# A Nanobody Against IraM: Notes on a Greasy Strand Face and an Aromatic Loop

## The site and the starting binder

The target is the anti-adapter protein IraM from Atlantibacter, and the binder is a nanobody. The chemical problem is one of two neighboring surfaces. One is a strand face rich in greasy side chains, which offers little to a polar partner. The other is a loop with exposed aromatic rings and backbone groups that can hydrogen-bond. A binder has to satisfy both.

Target sequence: MEWVVEKQLVCPSTGTFFALVTSAKNLKLILWYKGSYFIRAGNILNTGYFGISINGRARNIEIIHAFPFNPGLWNTFKSAVCCPGNDALLSCECTRAESCLFKICPYGIRPLE

Starting binder sequence: QVQLQESGGGLVQAGGSLRLSCAASGRTSSIDDTGWFRQAPGKEREFVAAVDISNGSPYNADSVKGRFTISRDNAKNTVSLQMNSLKPEDTAVYYCAANIFYYTTFSWTIYWGQGTQVTVSS

Structure prediction before any mutation:
């Protein structure tokens, strides 16, 4: 089954991600996941052949949970995760290394130490 | 709720060919993919090939690309693996597997066959 990624969130405090995905059948999910690959808007996720691929390449990601999409739920996650890369209009300060579990910023906003 | 039966295994000389078949029965209308895994003695079970049941699109592991061809016959609820240019390292028990994806939980249920032995002699 093919899914188009519409939006993404980085959760610095847990080192995890959220992705808003939509199928051709207009099914919308919020995926909470971890792994080495940052899934972004415009990516094509495929849930076939006994695995998950992103833009035609197999990726090692672990789905923690899948939520039915609800705009209120998405906005709740967005407000709670508090990363400036998630929304350029947020006034939330970037979490520092002891508050952010990502050594390399997924958005590339925080410079390497 | 899904039963899988493999057939077509056996002994073949290197460079030879075999065709494996997998017959599905039970609640087969929910199957998203059917494919093959193999397990050599002392090794972990590895993916070989799969086919999307709805559209017939195949996907092969790199180790068998160009040598193995997976296909479906939906009229008979069967999936076949044509294995050409067989090598001794292809020796394994081959398992048919059927995959049902549940989008509400973003999770899979996998049904396994009993396995069929393929032995490639030099």
């Amino acid at each position: 089954m093919e899914w188009v990624v519409e939006k993404q969130l980085v959760c610095p405090s847990t080192g995890t991600f959220f992705a808003l995905v939509t199928s051709a059948k207009n099914l919308k999910l919020i995926l909470w996941y971890k792994g080495s690959y940052f899934i972004r808007a415009g990516n094509i996720l495929n849930t076939g052949y006994f695995g998950i691929s992103i833009n035609g390449r197999a990726r090692n990601i672990e789905i923690i949970h899948a939520f039915p999409f609800n705009p209120g739920l998405w906005n709740t996650f967005k407000s709670a995760v508090c990363c400036p890369g998630n929304d350029a209009l947020l006034s939330c300060e970037c979490t520092r290394a002891e508050s952010c579990l990502f050594k390399i910023c997924p958005y590339g906003i925080r410079p390497l130490e | 709720q899904v039963q899988l039966q493999e057939s077509g295994g056996g002994l073949v000389q290197a460079g030879g060919s075999l065709r494996l078949s997998c017959a599905a029965s039970g609640r087969t209308s929910s199957i998203d993919d059917t494919g093959w895994f193999r397990q050599a003695p002392g090794k972990e079970r590895e993916f070989v090939a799969a086919v999307d049941i709805s559209n017939g699109s195949p996907y092969n592991a790199d180790s068998v690309k160009g040598r193995f061809t997976i296909s479906r016959d939906n009229a008979k609820n069967t999936v076949s693996l044509q294995m050409n240019s067989l090598k001794p390292e292809d020796t394994a028990v081959y398992y048919c597997a059927a995959n049902i994806f549940y989008y509400t939980t973003f999770s899979w249920t996998i049904y396994w066959g009993q396995g069929t032995q393929v032995t490639v002699s030099s």

Binder residues are numbered sequentially along the chain, not by an antibody scheme. On the target, Trp3, Leu27, Leu29, Leu31, Ile52 and Ile63 supply the strand face, while Tyr49 and Phe50 form the loop. In the starting model, the binder's CDR3 covers the strands, and CDR1, CDR2 and the ends of CDR3 surround the loop.

Structures and binding effects here are all computed estimates, and only experiments could confirm them. "The baseline" means the best design so far, and each mutant is compared with it.

## Around the Tyr49–Phe50 loop

The first mutant carries D52E in CDR2 and A97N in CDR3. With both in place, the binder is predicted to bind the target far more loosely, so the baseline stays. In the baseline, Asp52 packs against target Tyr49 and Ala97 against target Phe50. The mutant has no reliable modelled pose, so its new contacts are unknown. Both replacements are larger, and crowding is a reasonable inference, but the pair cannot be separated.

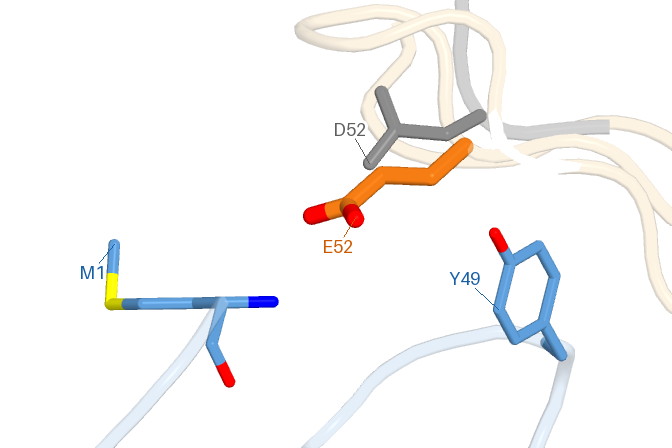
D52E laid onto the earlier design's pose, with the old side chain gray, the new one orange, and target Met1 and Tyr49 blue. Throughout, dashed lines are the polar contacts of just the one model drawn; the text follows the consensus of the predictions, so the two can differ.

The next mutant combines T34M in CDR1 with P58T in CDR2. Its predicted affinity, with the baseline as reference, is about maintained, and the baseline is kept. Residue 34 sits at the margin of target Phe50 and residue 58 at the margin of Tyr49, both before and after. Asp52 loses its packing on Tyr49 without a visible penalty. Such marginal positions probably have room for different side chains.

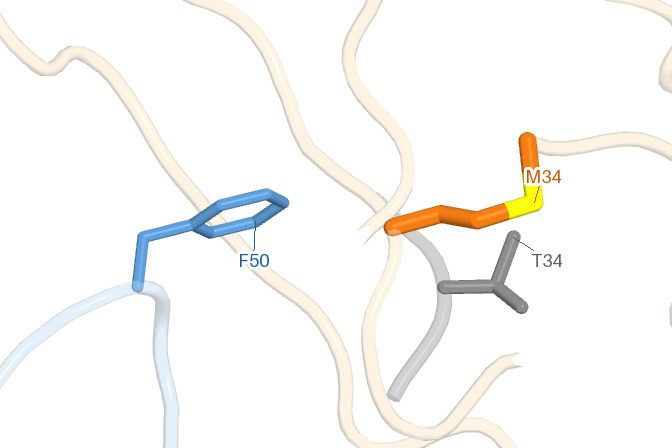
T34M beside target Phe50.

Entry for T34I, S57I and N99D: relative to the baseline, binding is predicted to improve, and this mutant becomes the new baseline. Ile34 still only grazes Phe50. Residue 57, in CDR2, hydrogen-bonds to Tyr49 through its own backbone, and that bond survives the change of side chain. In CDR3, Asp99 keeps the packing of Asn99 on Phe50, and its side chain adds a hydrogen bond to Phe50's backbone. Elsewhere, Asp33 gains packing on Tyr49, while Trp108 gains packing on Gly51 and a side-chain hydrogen bond to Thr47's backbone. The added polar links may help, though three substitutions share the credit.

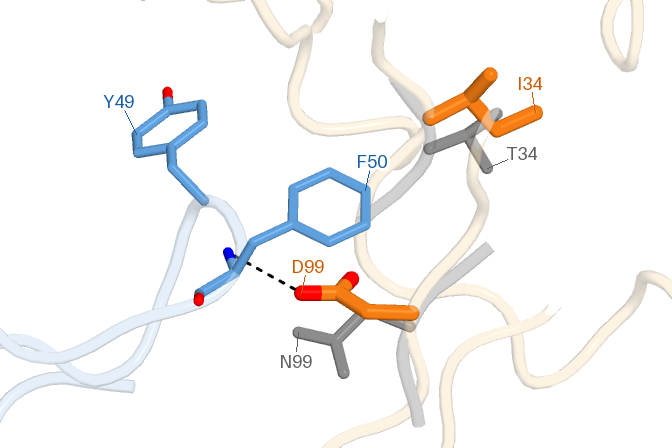
N99D and T34I near target Tyr49 and Phe50.

G35R in CDR1 and A98Q in CDR3 come next. With this pair, predicted binding comes out far weaker than for the baseline, which stands. Gly35 and Ala98 are tiny residues at the edge of target Phe50, and Arg and Gln are much bulkier. No trustworthy pose emerges, but added bulk beside the aromatic ring is a plausible cause.

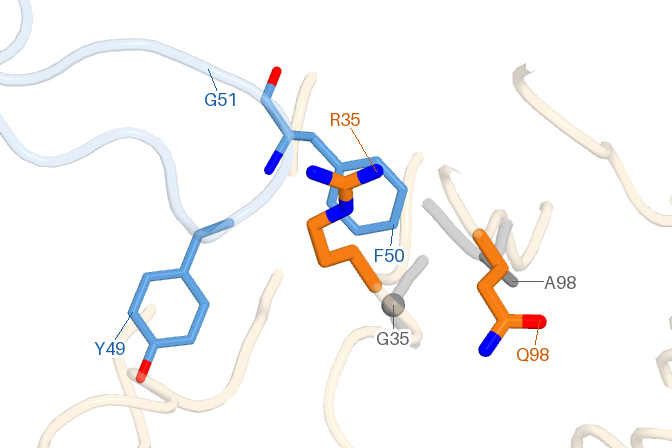
G35R and A98Q laid onto the earlier design's pose, near target Tyr49, Phe50 and Gly51.

## The strand face beneath CDR3

Here is what F101H and I110Y, both in CDR3, are predicted to do to this binder: together they lower affinity by a large margin, and the baseline is unchanged. Phe101 packs on target Trp3 and Thr47, and Ile110 on Phe50. The mutant's own contacts cannot be read with confidence. His is more polar than Phe, which probably suits the greasy strand face poorly, but I110Y may share the blame.

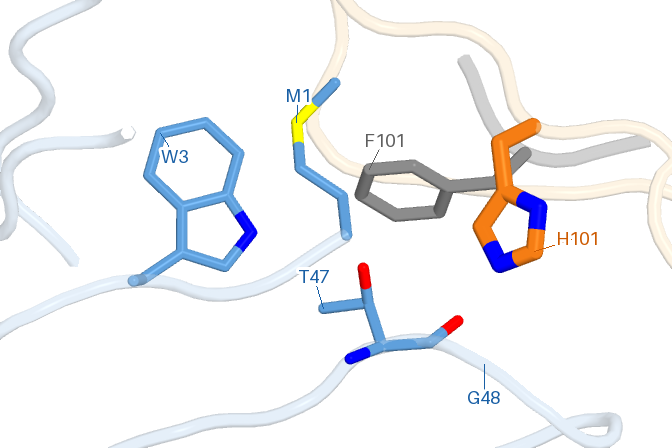
F101H laid onto the earlier design's pose, near target Met1, Trp3, Thr47 and Gly48.

The following mutant pairs P58T with Y103P in CDR3. The log reads: binder predicted to be much looser than the baseline, which is retained. Pro58 borders Tyr49, while Tyr103 packs on target Met1, Trp3 and Leu27. Proline lacks the aromatic ring and stiffens the backbone, but with no dependable pose the contacts do not explain the loss, and neither substitution can be singled out.

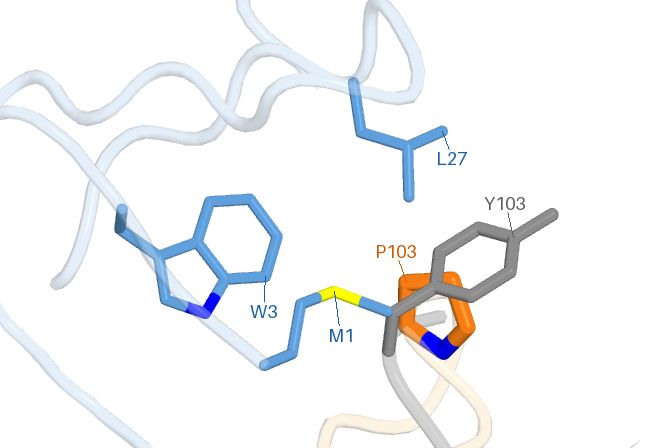
Y103P near target Met1, Trp3 and Leu27.

P58A is now joined by F106G in CDR3. With these two, the binder is predicted to bind the target far more loosely, and the baseline holds. Phe106 packs on Trp3, Leu29, Leu31, Thr47, Ile52, Ile63 and Ala66, the broadest reach of any binder residue. Glycine has no side chain to replace that packing, which is the likely main cause, although P58A comes along and the mutant's pose is uncertain.

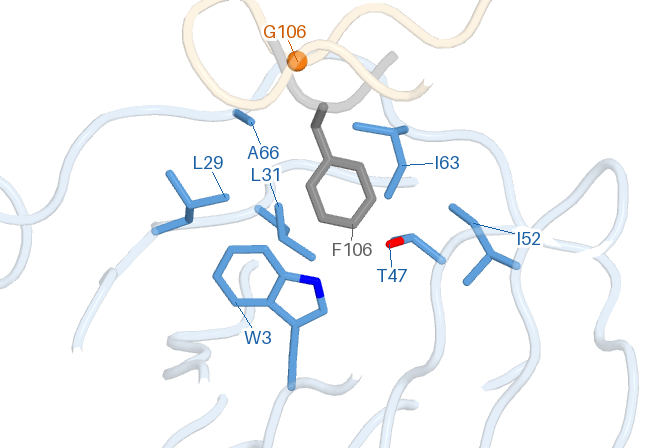
F106G among target Trp3, Leu29, Leu31, Thr47, Ile52, Ile63 and Ala66.

## CDR3 between strand and loop

I57S is paired with W108F. Predicted affinity, with the baseline as reference, stays about the same, so the baseline is not replaced. Ser57 keeps the backbone hydrogen bond to Tyr49. Trp108 gives up its side-chain bond to Thr47's backbone, but Phe108 still packs on Thr47, Gly51 and Ile52 and adds Gly48 and Phe50. Nearby, Phe101 loses Trp3, while Phe106 trades Ala66 for Leu45. The aromatic packing at 108 may offset the missing bond.

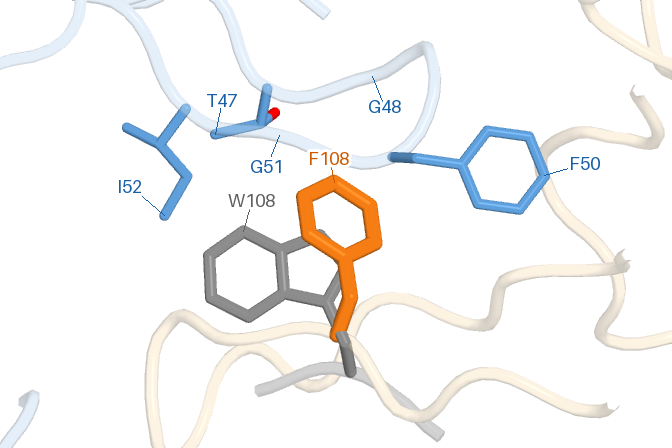
W108F near target Thr47, Gly48, Phe50, Gly51 and Ile52.

Entry for D99A and W108F: relative to the baseline, binding is predicted to deteriorate severely, and the baseline remains. Asp99 both packs on Phe50 and hydrogen-bonds to its backbone; alanine's side chain cannot form that bond and offers less to pack with. W108F is tolerated alongside I57S, so suspicion falls on D99A, though without a confident pose this is not proof.

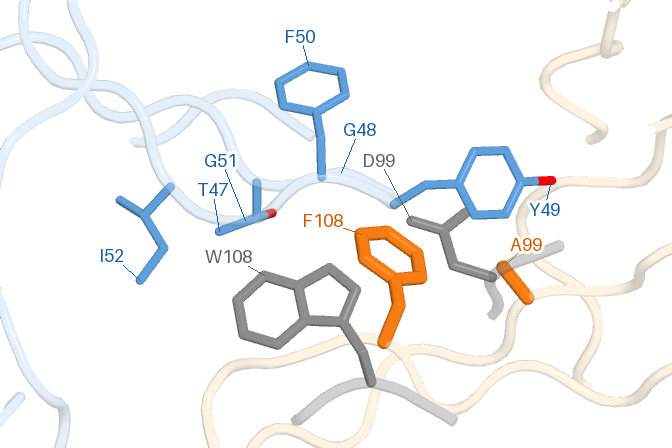
W108F and D99A near target Thr47, Gly48, Tyr49, Phe50, Gly51 and Ile52.

The next mutant holds A98G and Y103N. With them, predicted binding comes out far weaker than for the baseline, which is kept. Tyr103 lies on Met1, Trp3 and Leu27, and Asn is smaller and more polar, a poor match for greasy neighbors. That is an inference only: the pose is unreliable, and A98G alters the edge of Phe50 as well.

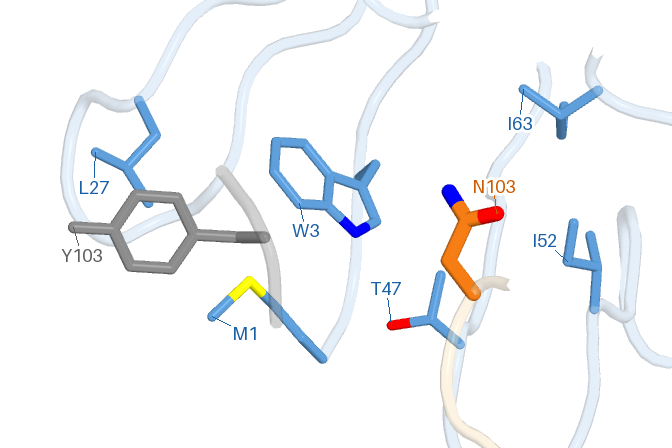
Y103N laid onto the earlier design's pose, near target Met1, Trp3, Leu27, Thr47, Ile52 and Ile63.

Three substitutions arrive together: Y59F in CDR2, with F106Y and I110V in CDR3. Here is their predicted effect on this binder: affinity drops sharply, and the baseline stays. Tyr59 packs on target Tyr49, Ile110 on Phe50, and Phe106 on the strand face. Tyr106 would bring a polar hydroxyl into greasy surroundings, a likely problem, but the model settles on no clear pose and all three changes are candidates.

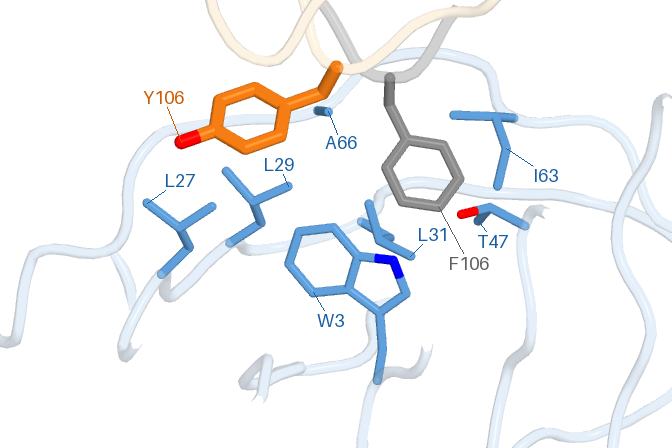
F106Y laid onto the earlier design's pose, near target Trp3, Leu27, Leu29, Leu31, Thr47, Ile63 and Ala66.

Y103P returns, this time with W108M. The log reads: binder predicted to be tighter than the baseline, and this mutant takes over as the baseline. Pro103 keeps Met1 and Trp3 but gives up Leu27, which Thr104 now covers. Met108 packs on Phe50 and loses Trp108's contacts with Thr47, Gly51 and Ile52, including the hydrogen bond. Phe106 loses Ala66. These contacts do not clearly account for the gain, but they show that Pro103 can be accommodated in this company.

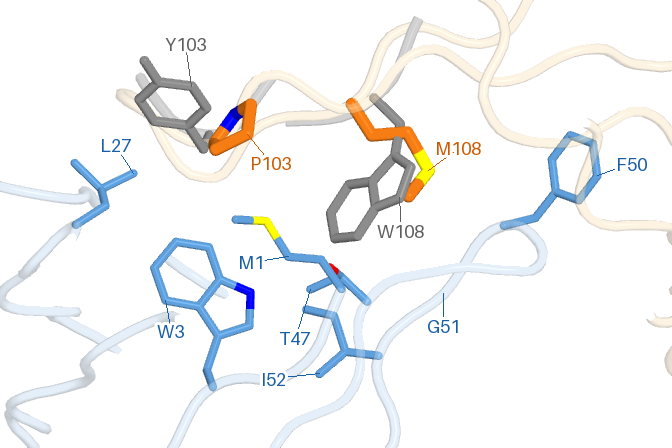
Y103P and W108M near target Met1, Trp3, Leu27, Thr47, Phe50, Gly51 and Ile52.

D52M and D99N follow. With both, the binder is predicted to bind the target more loosely, so the baseline is retained. Met52 still packs on Tyr49 and Asn99 on Phe50, but the side-chain bond from residue 99 to Phe50's backbone is gone. Asp33 and Ala50 also lose their packing on Tyr49, and Ile57 loses its backbone bond there, while Met108 gains Gly51. A weaker hold on the loop fits the result.

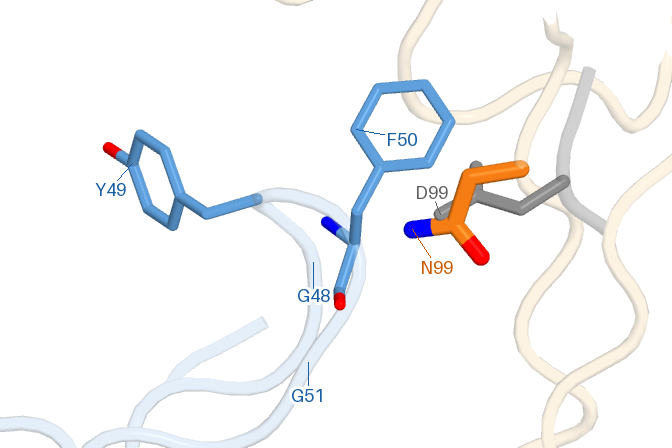
D99N near target Gly48, Tyr49, Phe50 and Gly51.

D99N appears again, now with M108W. Predicted affinity, with the baseline as reference, increases, and this mutant becomes the new baseline. Asn99 packs on Phe50 without the side-chain bond. Trp108 leaves Phe50 and packs on Thr47 and Ile52. Asp33 loses Tyr49, and Thr104 loses Leu27. The large aromatic side chain at 108 may outweigh these losses, though the pair is not separated.

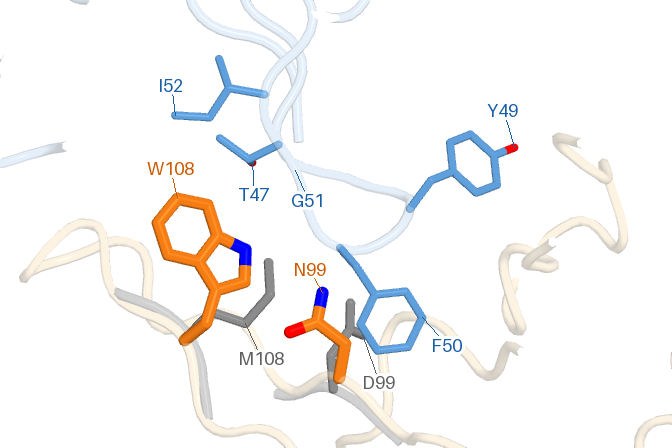
M108W and D99N near target Thr47, Tyr49, Phe50, Gly51 and Ile52.

## CDR1, CDR2 and the center of CDR3

Entry for I34T and D52M: relative to the baseline, predicted binding persists nearly unchanged, and the baseline stays. Thr34 still just grazes Phe50, and Met52 still packs on Tyr49; Phe106 also reaches Leu45. The negative charge at 52 therefore seems dispensable here.

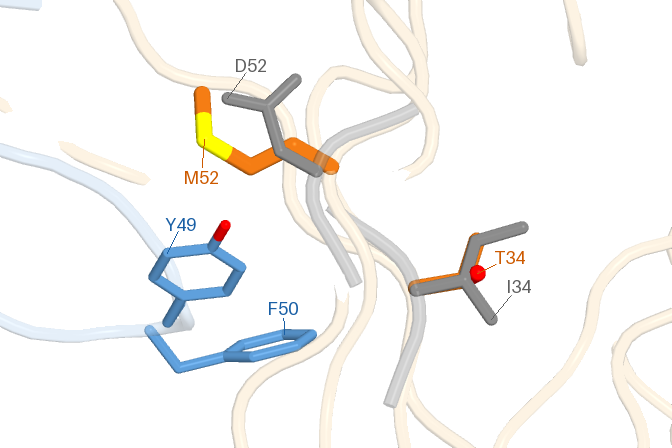
D52M and I34T near target Tyr49 and Phe50.

The next mutant joins D33L in CDR1, Y59V in CDR2 and F101Y in CDR3. With all three, predicted binding comes out far weaker than for the baseline, which stands. Asp33 packs on Gly48 and Phe50, and its side chain hydrogen-bonds to Tyr49's backbone. Leucine's side chain cannot make that bond, one plausible cause. Tyr59's packing on Tyr49 and Phe101's on Met1, Trp3 and Thr47 are also disturbed or uncertain, as no firm pose results.

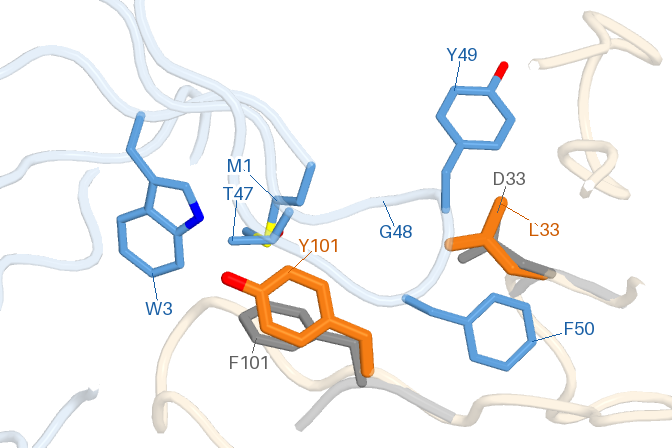
D33L and F101Y laid onto the earlier design's pose, near target Met1, Trp3, Thr47, Gly48, Tyr49 and Phe50.

I57M is tested with F106Y. Here is what the pair is predicted to do to this binder: it lowers affinity greatly, and the baseline is kept. Residue 57 bonds to Tyr49 through its backbone, whereas Phe106 lies on Trp3, Leu29, Leu31, Thr47, Ile52 and Ile63. The added hydroxyl at 106 is again the likelier fault, but the pose is unclear and I57M is not exonerated.

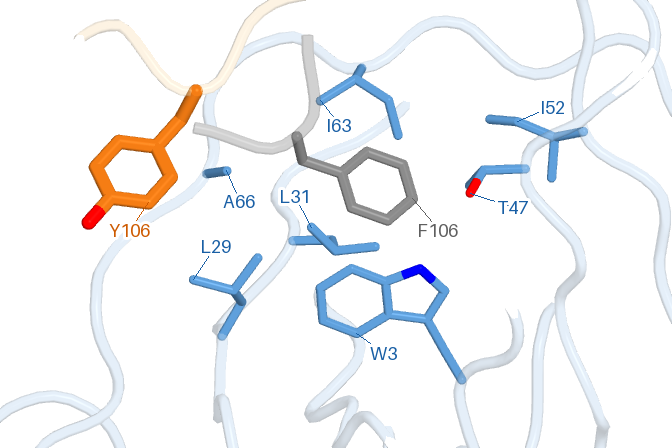
F106Y laid onto the earlier design's pose, near target Trp3, Leu29, Leu31, Thr47, Ile52, Ile63 and Ala66.

## The final design

The overall best is the mutant that brought in D99N and M108W. Since those changes restore the original Asn99 and Trp108, it differs from the start only by T34I, S57I and Y103P. It is predicted to bind far better than the starting design, with a confidently modelled interface.

Final binder sequence: QVQLQESGGGLVQAGGSLRLSCAASGRTSSIDDIGWFRQAPGKEREFVAAVDISNGIPYNADSVKGRFTISRDNAKNTVSLQMNSLKPEDTAVYYCAANIFYPTTFSWTIYWGQGTQVTVSS

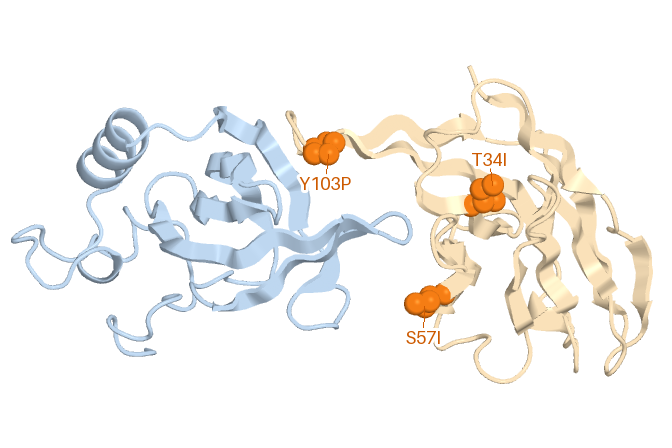
The whole final complex, with the target pale blue, the binder pale orange, and the side chains that differ from the start shown as orange spheres.

## What this target wants from a binder

On the strand face, the predictions favor greasy, aromatic side chains from CDR3. Phe106 is central: Gly and Tyr there both accompany large predicted losses. Phe101 follows the same pattern with His and Tyr, though always alongside other changes. Position 108 favors an aromatic residue, Trp or Phe, and Met is workable in one setting. Position 103 accepts Tyr or Pro, but Pro's success depends on its partners, and Asn appears only in a failing pair.

At the loop, Asp33 is worth keeping for its side-chain bond to Tyr49's backbone, and Tyr59 and Ile110 for their packing; their replacements occur only in losing combinations. Position 99 works as Asn or Asp, while Ala looks risky. Position 52 tolerates Asp or Met, with Glu in doubt. Position 57 contributes through its backbone, so Ser and Ile both serve.

Position 34 is forgiving. Position 58 is less clear, since Thr is harmless in one pair and present in a failing one. The main things to avoid are polar groups against the strand face, loss of the large CDR3 rings, and added bulk at the small residues 35, 97 and 98 near Phe50, where the evidence comes only from combined substitutions.